# Shaping a minibinder for a Citrus SUMO-like protein

The target is a Rad60/SUMO-like domain-containing protein from Citrus: MEKSPDNIPDQHFINLVVKGQDNDPLYFEFRRDWEIKKLLITYCEKKDAQYGTFPFLINGNRFPHIRTPDQLGLKDGDEIVATFYAGGA

The starting binder has 93 residues: SLRATVAAMFAPLQEILAEIAARTDSEDVRQMQQALKNLEELARRNPRNRAVMQHVKYELDDLFEEIDHFLENNPELGPEMVAFFKARRAKVQ

The predicted pose of the binder on its target:
Amino acid sequence: MEKSPDNIPDQHFINLVVKGQDNDPLYFEFRRDWEIKKLLITYCEKKDAQYGTFPFLINGNRFPHIRTPDQLGLKDGDEIVATFYAGGA
Amino acid sequence: SLRATVAAMFAPLQEILAEIAARTDSEDVRQMQQALKNLEELARRNPRNRAVMQHVKYELDDLFEEIDHFLENNPELGPEMVAFFKARRAKVQ
């Protein structure tokens, strides 16, 4: 058989959305076994924001950034929220 | 002074990361150092803002866990580095 769709196993990737204060969500196809920090840094780069200057939340809760999507129990389509404290200004 | 108090919050992690960076060339370490620098700047601009300082304290705790994870994955740094890290972490508590 010549090929499957781009040879990407669905179970190795998860779709995540990061929603910030600018009402302009970014969508990521991310590895289940990569540290979520990599995704969060990428989000900050795309938003011209400094990583670490505002919290990220899953279902209203903070989480360690060294965890993977699997370790965090994330499901396909789950949302990460970037919130501002006063330091964001 | 408040300025000195803020600086003291960051000194343990700065010392730990500097010692690790002296012994290995790692993008993970450079990213942790940059995050710490960003946090220090945030704290210095907002030292009386309770919500900001709570966020800073959370992120500093997260960095300690991140370094612990890094040392587990880089055992060639040896038990003396681990002991150095644990000694500095204990002083923060």

The site consists mostly of target loops, including Gln50 to Pro55 and Arg62 to Ile66, along with Glu35, Tyr85 and the helical Lys37. The binder meets it with helices 2 and 3.

All structures here are computed, and every verdict on binding comes from a prediction of the interface rather than a measurement. Each design is compared with the reference, the best design so far, beginning with the starting binder. Replacements are always in the binder.

## 1. What do Met32Arg, Leu39His and Tyr58Phe do?

Predicted affinity decreases sharply, and no reliable pose emerges. In the reference, Met32 and Leu39 on helix 2 only graze the target's Lys37 and Gly52, while Tyr58 on helix 3 rests against its Arg62. The added polarity or the lost hydroxyl could be responsible, but their effects cannot be separated.

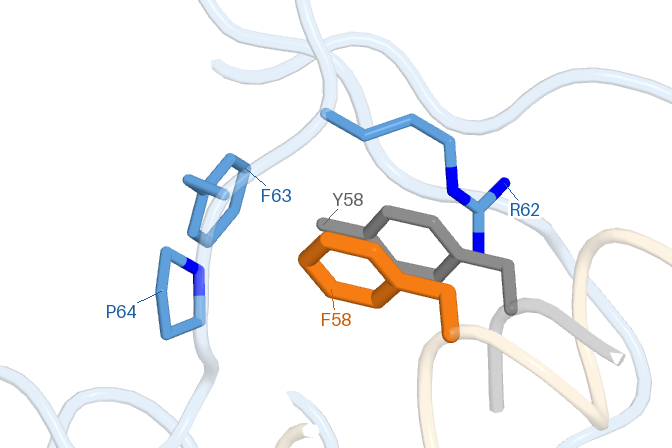
Tyr58Phe beside target Arg62, Phe63 and Pro64, with the old side chain gray, the new one orange and target residues blue. In every panel, a dashed line is a polar contact in that particular model; the text counts only contacts that most of the models share.

## 2. How do Leu39Ile, His55Tyr and Asp62Glu fare?

The set is predicted to be very damaging. His55, on helix 3, hydrogen-bonds to the target's Gly52 backbone and Arg62 and lies against its Thr53, Phe54 and Pro55. A larger tyrosine may not fit there, although the other replacements, both at lightly contacting positions, could also explain why no convincing complex forms.

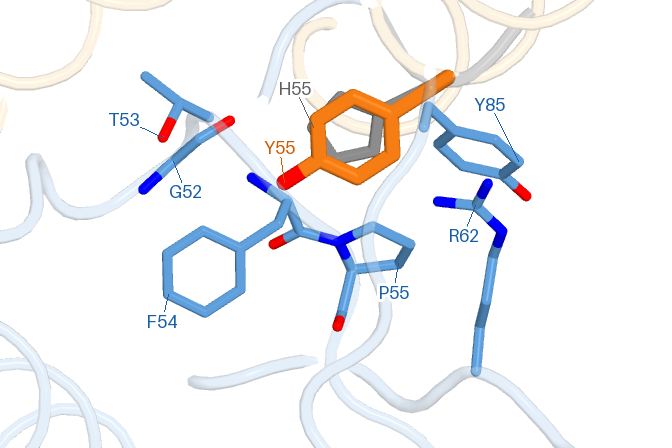
His55Tyr, overlaid on the reference pose, near target Gly52, Pro55 and Arg62.

## 3. What about Ala35Val, Leu39Gln and His55Glu?

Predicted affinity decreases steeply, leaving the binder's placement uncertain. Valine adds branching where Ala35 meets target Tyr51, glutamine makes position 39 polar, and glutamate removes the ring that His55 sets against the target loop. Any of these might contribute.

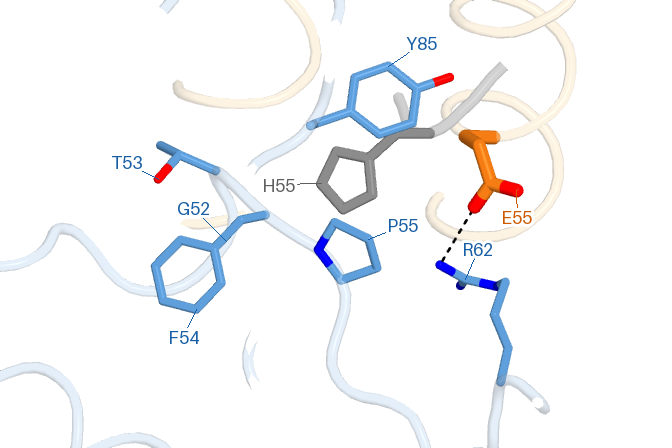
His55Glu with target Gly52 to Pro55, Arg62 and Tyr85.

## 4. What does Ala51Leu do alone?

It is predicted to be tolerated, with essentially no change, and the reference keeps alanine. Ala51 on helix 3 touches target Tyr85, whereas leucine finds no lasting partner. That small contact therefore seems dispensable.

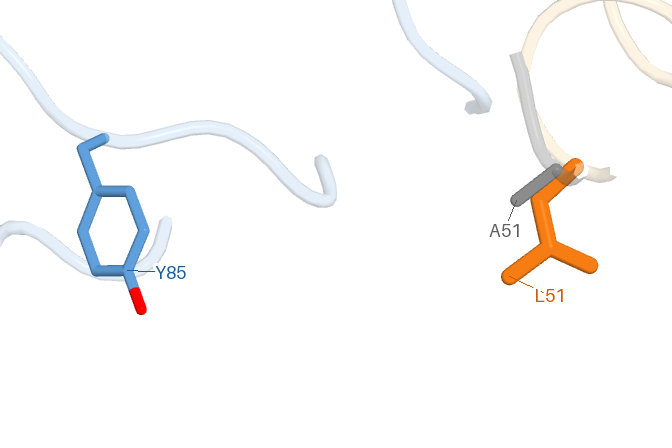
Ala51Leu beside target Tyr85.

## 5. What if Glu41Ala and Glu66Leu accompany Ala51Leu?

This combination is predicted to be severely damaging and yields no dependable pose. Glu41 only brushes target Gln50, but Glu66 on helix 3 forms a salt bridge with target Lys37 and touches target Ile66. Since Ala51Leu is tolerated alone, losing the polar group at 66 is a plausible, unproven cause.

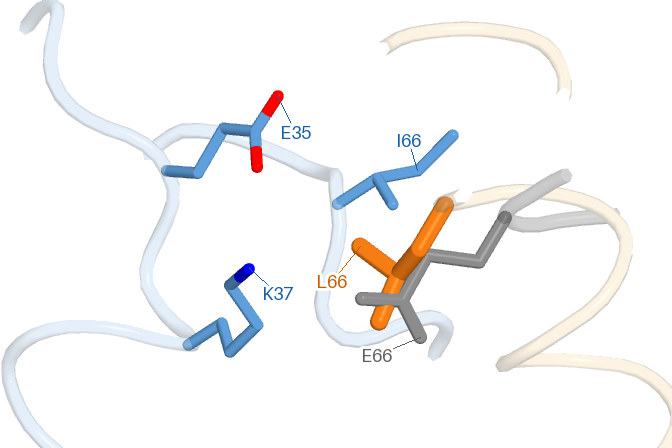
Glu66Leu near target Glu35, Lys37 and Ile66.

## 6. What comes of Asn38Leu, Arg50Gln and Glu66Trp?

Predicted affinity increases, and this design becomes the reference. Leu38 on helix 2 gives up a hydrogen bond to the target's Tyr51 backbone and lies against its Gln50, Gly52 and Thr53. Trp66 trades the salt bridge for packing against target Lys37, Ile41 and Tyr51. Position 50 has no stable contact before or after.

The pose also shifts. Binder Asp62 gains hydrogen bonds to target Tyr51 and the His65 backbone, while binder Leu42 leaves target Thr53. The benefit may come from this rearrangement as much as from any one side chain.

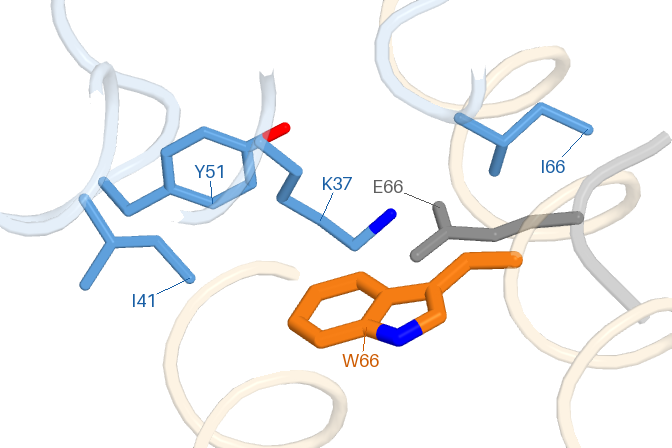
Glu66Trp among target Lys37, Ile41, Tyr51 and Ile66.

## 7. How does Trp66Asp compare?

Predicted affinity decreases greatly, and the binder has no clear placement. Aspartate removes the broad ring that covers target Lys37, Ile41 and Tyr51. Negative charge alone is an unlikely explanation, because the starting glutamate pairs with that lysine. Aspartate may simply be too short.

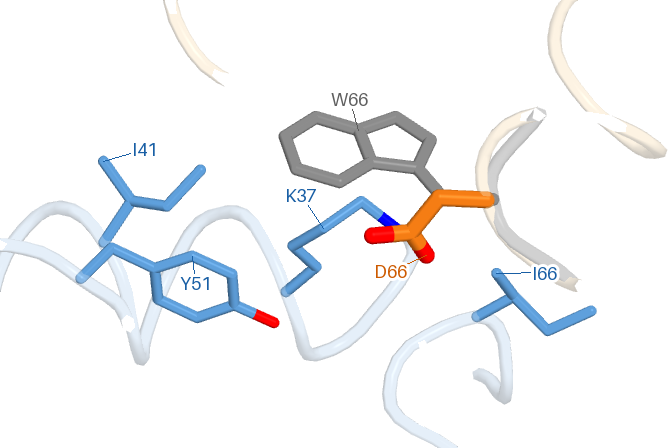
Trp66Asp, overlaid on the reference pose, with target Lys37, Ile41, Tyr51 and Ile66.

## 8. What happens with Ala35Tyr, Asn46Trp and Glu59Gln?

Together they are predicted to be highly damaging, with no credible complex. Glu59Gln removes the charge behind a salt bridge from helix 3 to target Arg62, and Tyr35 may crowd target Tyr51. Asn46, in a binder loop, has no regular contact to lose.

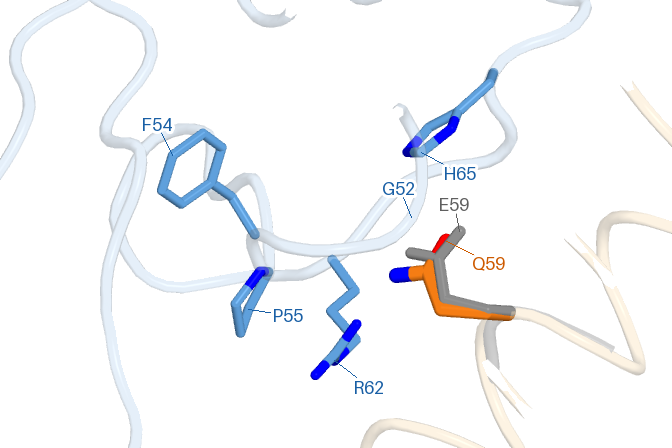
Glu59Gln, overlaid on the reference pose, near target Phe54, Arg62 and His65.

## 9. Where do Leu38Val, His55Glu and Asp62Ser lead?

Predicted affinity decreases by a wide margin, and the pose is unresolved. Valine offers less reach toward the target's Gln50 loop, while the other replacements alter side chains that hydrogen-bond to its Gly52, Arg62, Tyr51 and His65. His55Glu is again a suspect, though again not isolated.

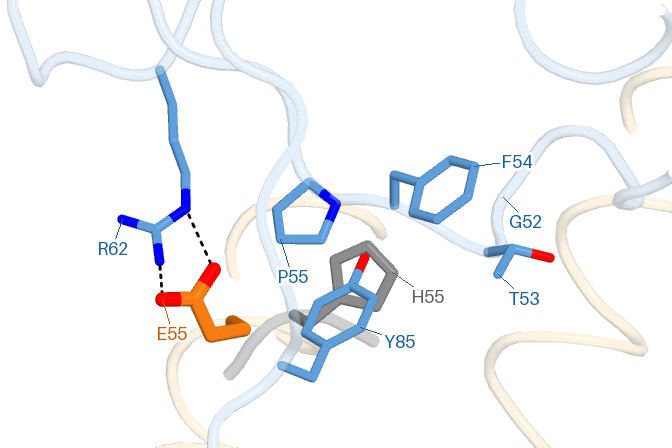
His55Glu facing target Gly52, Pro55, Arg62 and Tyr85.

## 10. What is the effect of Leu38Met, Asn46Arg and Asp62Glu?

The trio is predicted to be damaging. Met38 keeps contact with target Gln50 and Gly52 but loses Thr53, and Arg46 merely skims target Gly88. Glu62 retains the hydrogen bond to the target's His65 backbone but loses the one to its Tyr51, suggesting that the longer acid fits less neatly.

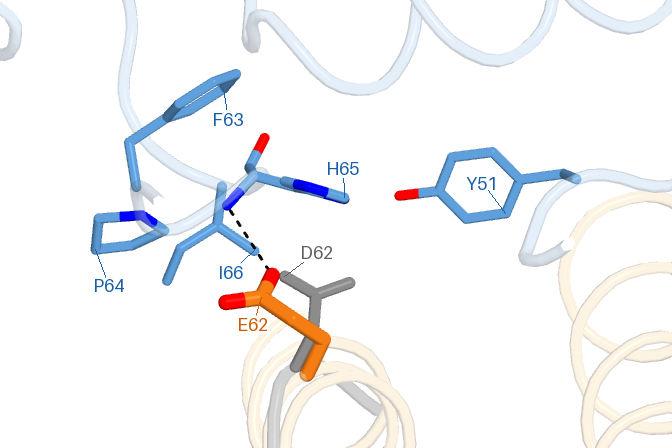
Asp62Glu beside target Tyr51, Pro64 and His65.

## 11. What does His55Gln do by itself?

Predicted affinity decreases drastically, and no trustworthy pose remains. In the reference, His55 hydrogen-bonds to the target's Gly52 backbone and Arg62 while nestling against its Pro55 and Tyr85. Glutamine can also donate and accept hydrogen bonds, so this site probably needs the flat, rigid shape of histidine as well as its polarity.

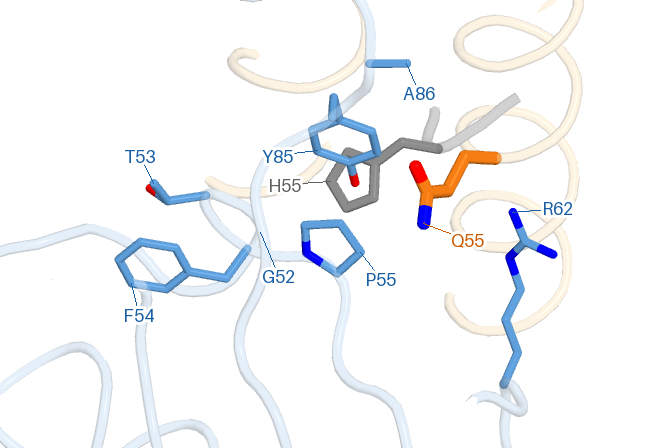
His55Gln among target Gly52, Pro55, Arg62 and Tyr85.

## 12. How about Gln34Leu, Asn46Trp and Glu65Phe?

These are predicted to be strongly damaging, and the binder cannot be placed reliably. Gln34 has only glancing contact with target Gln50, as does Glu65 with target Pro64 and Ile66. All three replacements make polar positions hydrophobic, but such sparse contacts do not explain so large a loss.

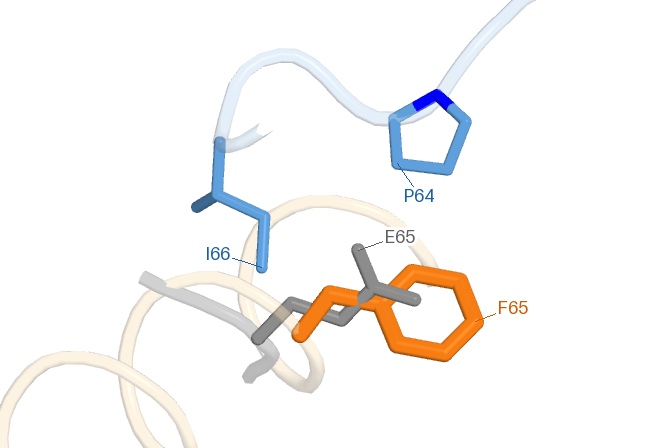
Glu65Phe next to target Pro64 and Ile66.

## 13. What follows from Leu38Tyr, Asp62Leu and His69Asn?

Predicted affinity decreases heavily, with no settled pose. Leucine cannot reproduce the hydrogen bonds from Asp62 to target Tyr51 and His65. Extra bulk at 38 may also matter, as may disturbing the hydrogen bond from His69, farther along helix 3, to target Glu35.

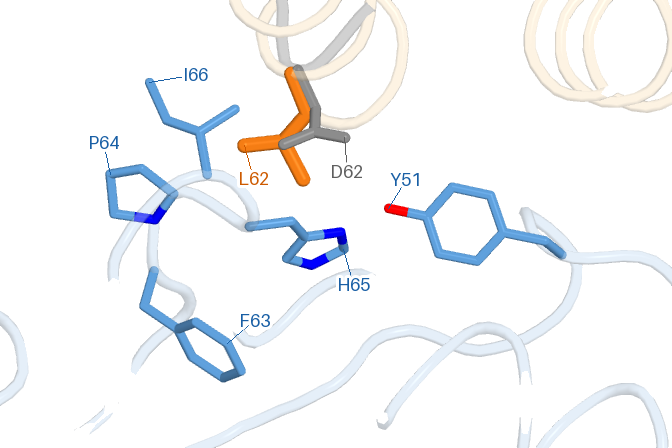
Asp62Leu, overlaid on the reference pose, with target Tyr51 and Phe63 to Ile66.

## 14. How do Gln34Thr, Ala51Val and His69Tyr turn out?

They are predicted to be very damaging, leaving the complex ill-defined. Gln34 and Ala51 hardly reach the target in the reference, which casts suspicion on the bond between His69 and target Glu35. However, threonine and valine both branch near the backbone and could also weaken the binder's helices.

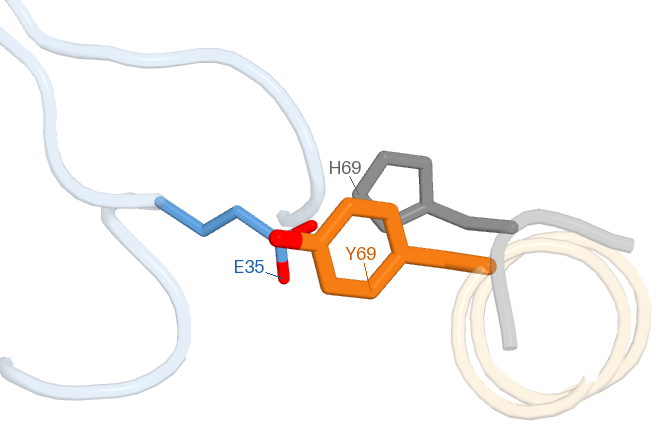
His69Tyr beside target Glu35.

## 15. What do Ala22Lys, Ala35Leu and Leu38Asn bring?

The set is predicted to be advantageous and gives the new reference. The restored Asn38 hydrogen-bonds to target Gln50 and the Tyr51 backbone, and Leu35 offers that tyrosine a larger hydrophobic partner. Position 22, on helix 1, still makes no steady contact.

Elsewhere, binder Leu42 regains target Thr53, and binder Trp66 exchanges target Ile41 for Ile66. Binder Asp62 loses its hydrogen bonds to target side chains but keeps the one to the backbone. No single replacement can take the credit.

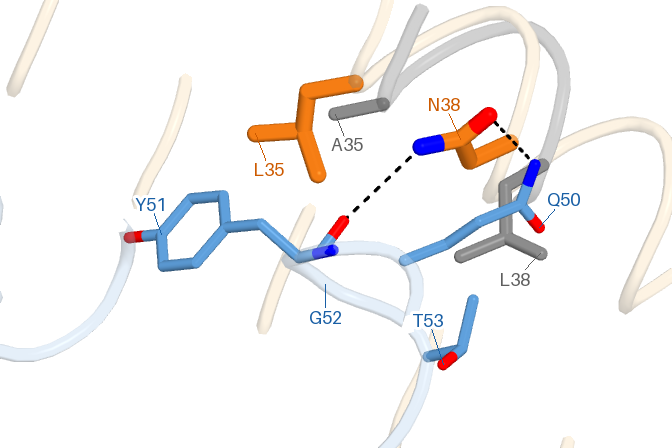
Leu38Asn and Ala35Leu alongside target Gln50, Tyr51, Gly52 and Thr53.

## 16. What difference does Trp66Gln make?

Predicted affinity increases greatly, and Gln66 joins the reference. Like tryptophan, it lies against target Lys37 and Ile66, but it adds hydrogen bonds to target Lys37 and Tyr51. Its combination of reach and a polar tip probably suits this mixed surface. Binder Glu59 also regains its salt bridge with target Arg62, while binder Leu42 and His55 lose contact with target Thr53 and Phe54, respectively.

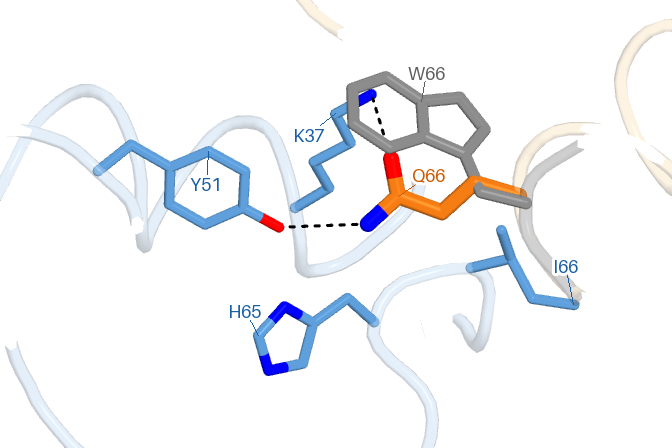
Trp66Gln with target Lys37, Tyr51, His65 and Ile66.

## 17. How does Asp62Gln fare?

Predicted affinity decreases, so Asp62 stays. Aspartate sits against target His65 and hydrogen-bonds to its backbone, whereas glutamine only grazes target Pro64. Binder Gln66 also loses its packing against target Lys37 and its bond to target Tyr51. A short acid at 62 seems to help position the next turn of the helix.

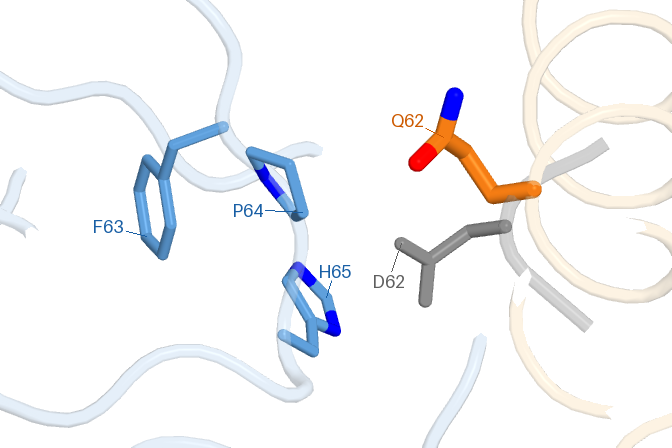
Asp62Gln near target Phe63, Pro64 and His65.

## The best design

Design 16 is the best overall, with predicted affinity far above that of the starting binder. It carries Ala22Lys, Ala35Leu, Arg50Gln and Glu66Gln, with position 38 back at its original asparagine.

Its sequence is: SLRATVAAMFAPLQEILAEIAKRTDSEDVRQMQQLLKNLEELARRNPRNQAVMQHVKYELDDLFEQIDHFLENNPELGPEMVAFFKARRAKVQ

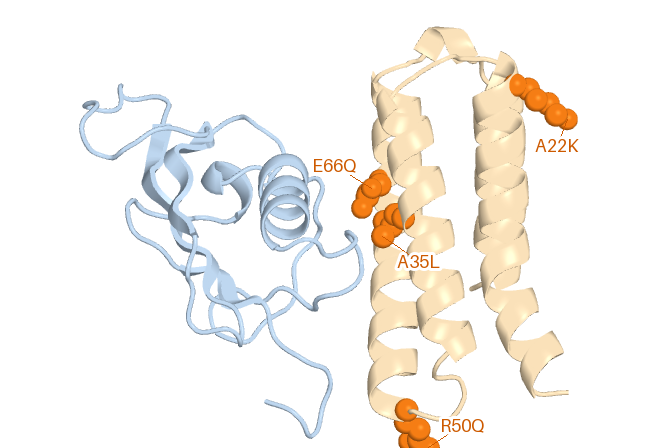
The final complex, with the target pale blue, the binder pale orange and side chains that differ from the start as orange spheres.

## What this target wants from a binder

The predictions favor a row of well-fitted polar side chains along helix 3. Single replacements give the clearest support to three: histidine at 55, between the target's Gly52 backbone and Arg62; a short aspartate at 62, for its His65 backbone; and glutamine at 66, reaching its Lys37 and Tyr51.

Other preferences are less certain because they rest on combined replacements. Binder Tyr58 and Glu59 give target Arg62 an aromatic surface and an opposite charge, with Tyr58 also bonding to the target's Phe63 backbone. Binder His69 provides a hydrogen bond to target Glu35. On helix 2, Leu35 and Leu39 supply hydrophobic contact with target Tyr51 and Gly52, while Asn38 hydrogen-bonds to the same loop.

The predictions argue against replacing the binder's His55, lengthening or neutralizing Asp62, or shortening position 66 to aspartate. They also urge caution about making several peripheral polar residues hydrophobic at once. On this loop-rich site, they favor side chains with the length and shape to pack and hydrogen-bond together.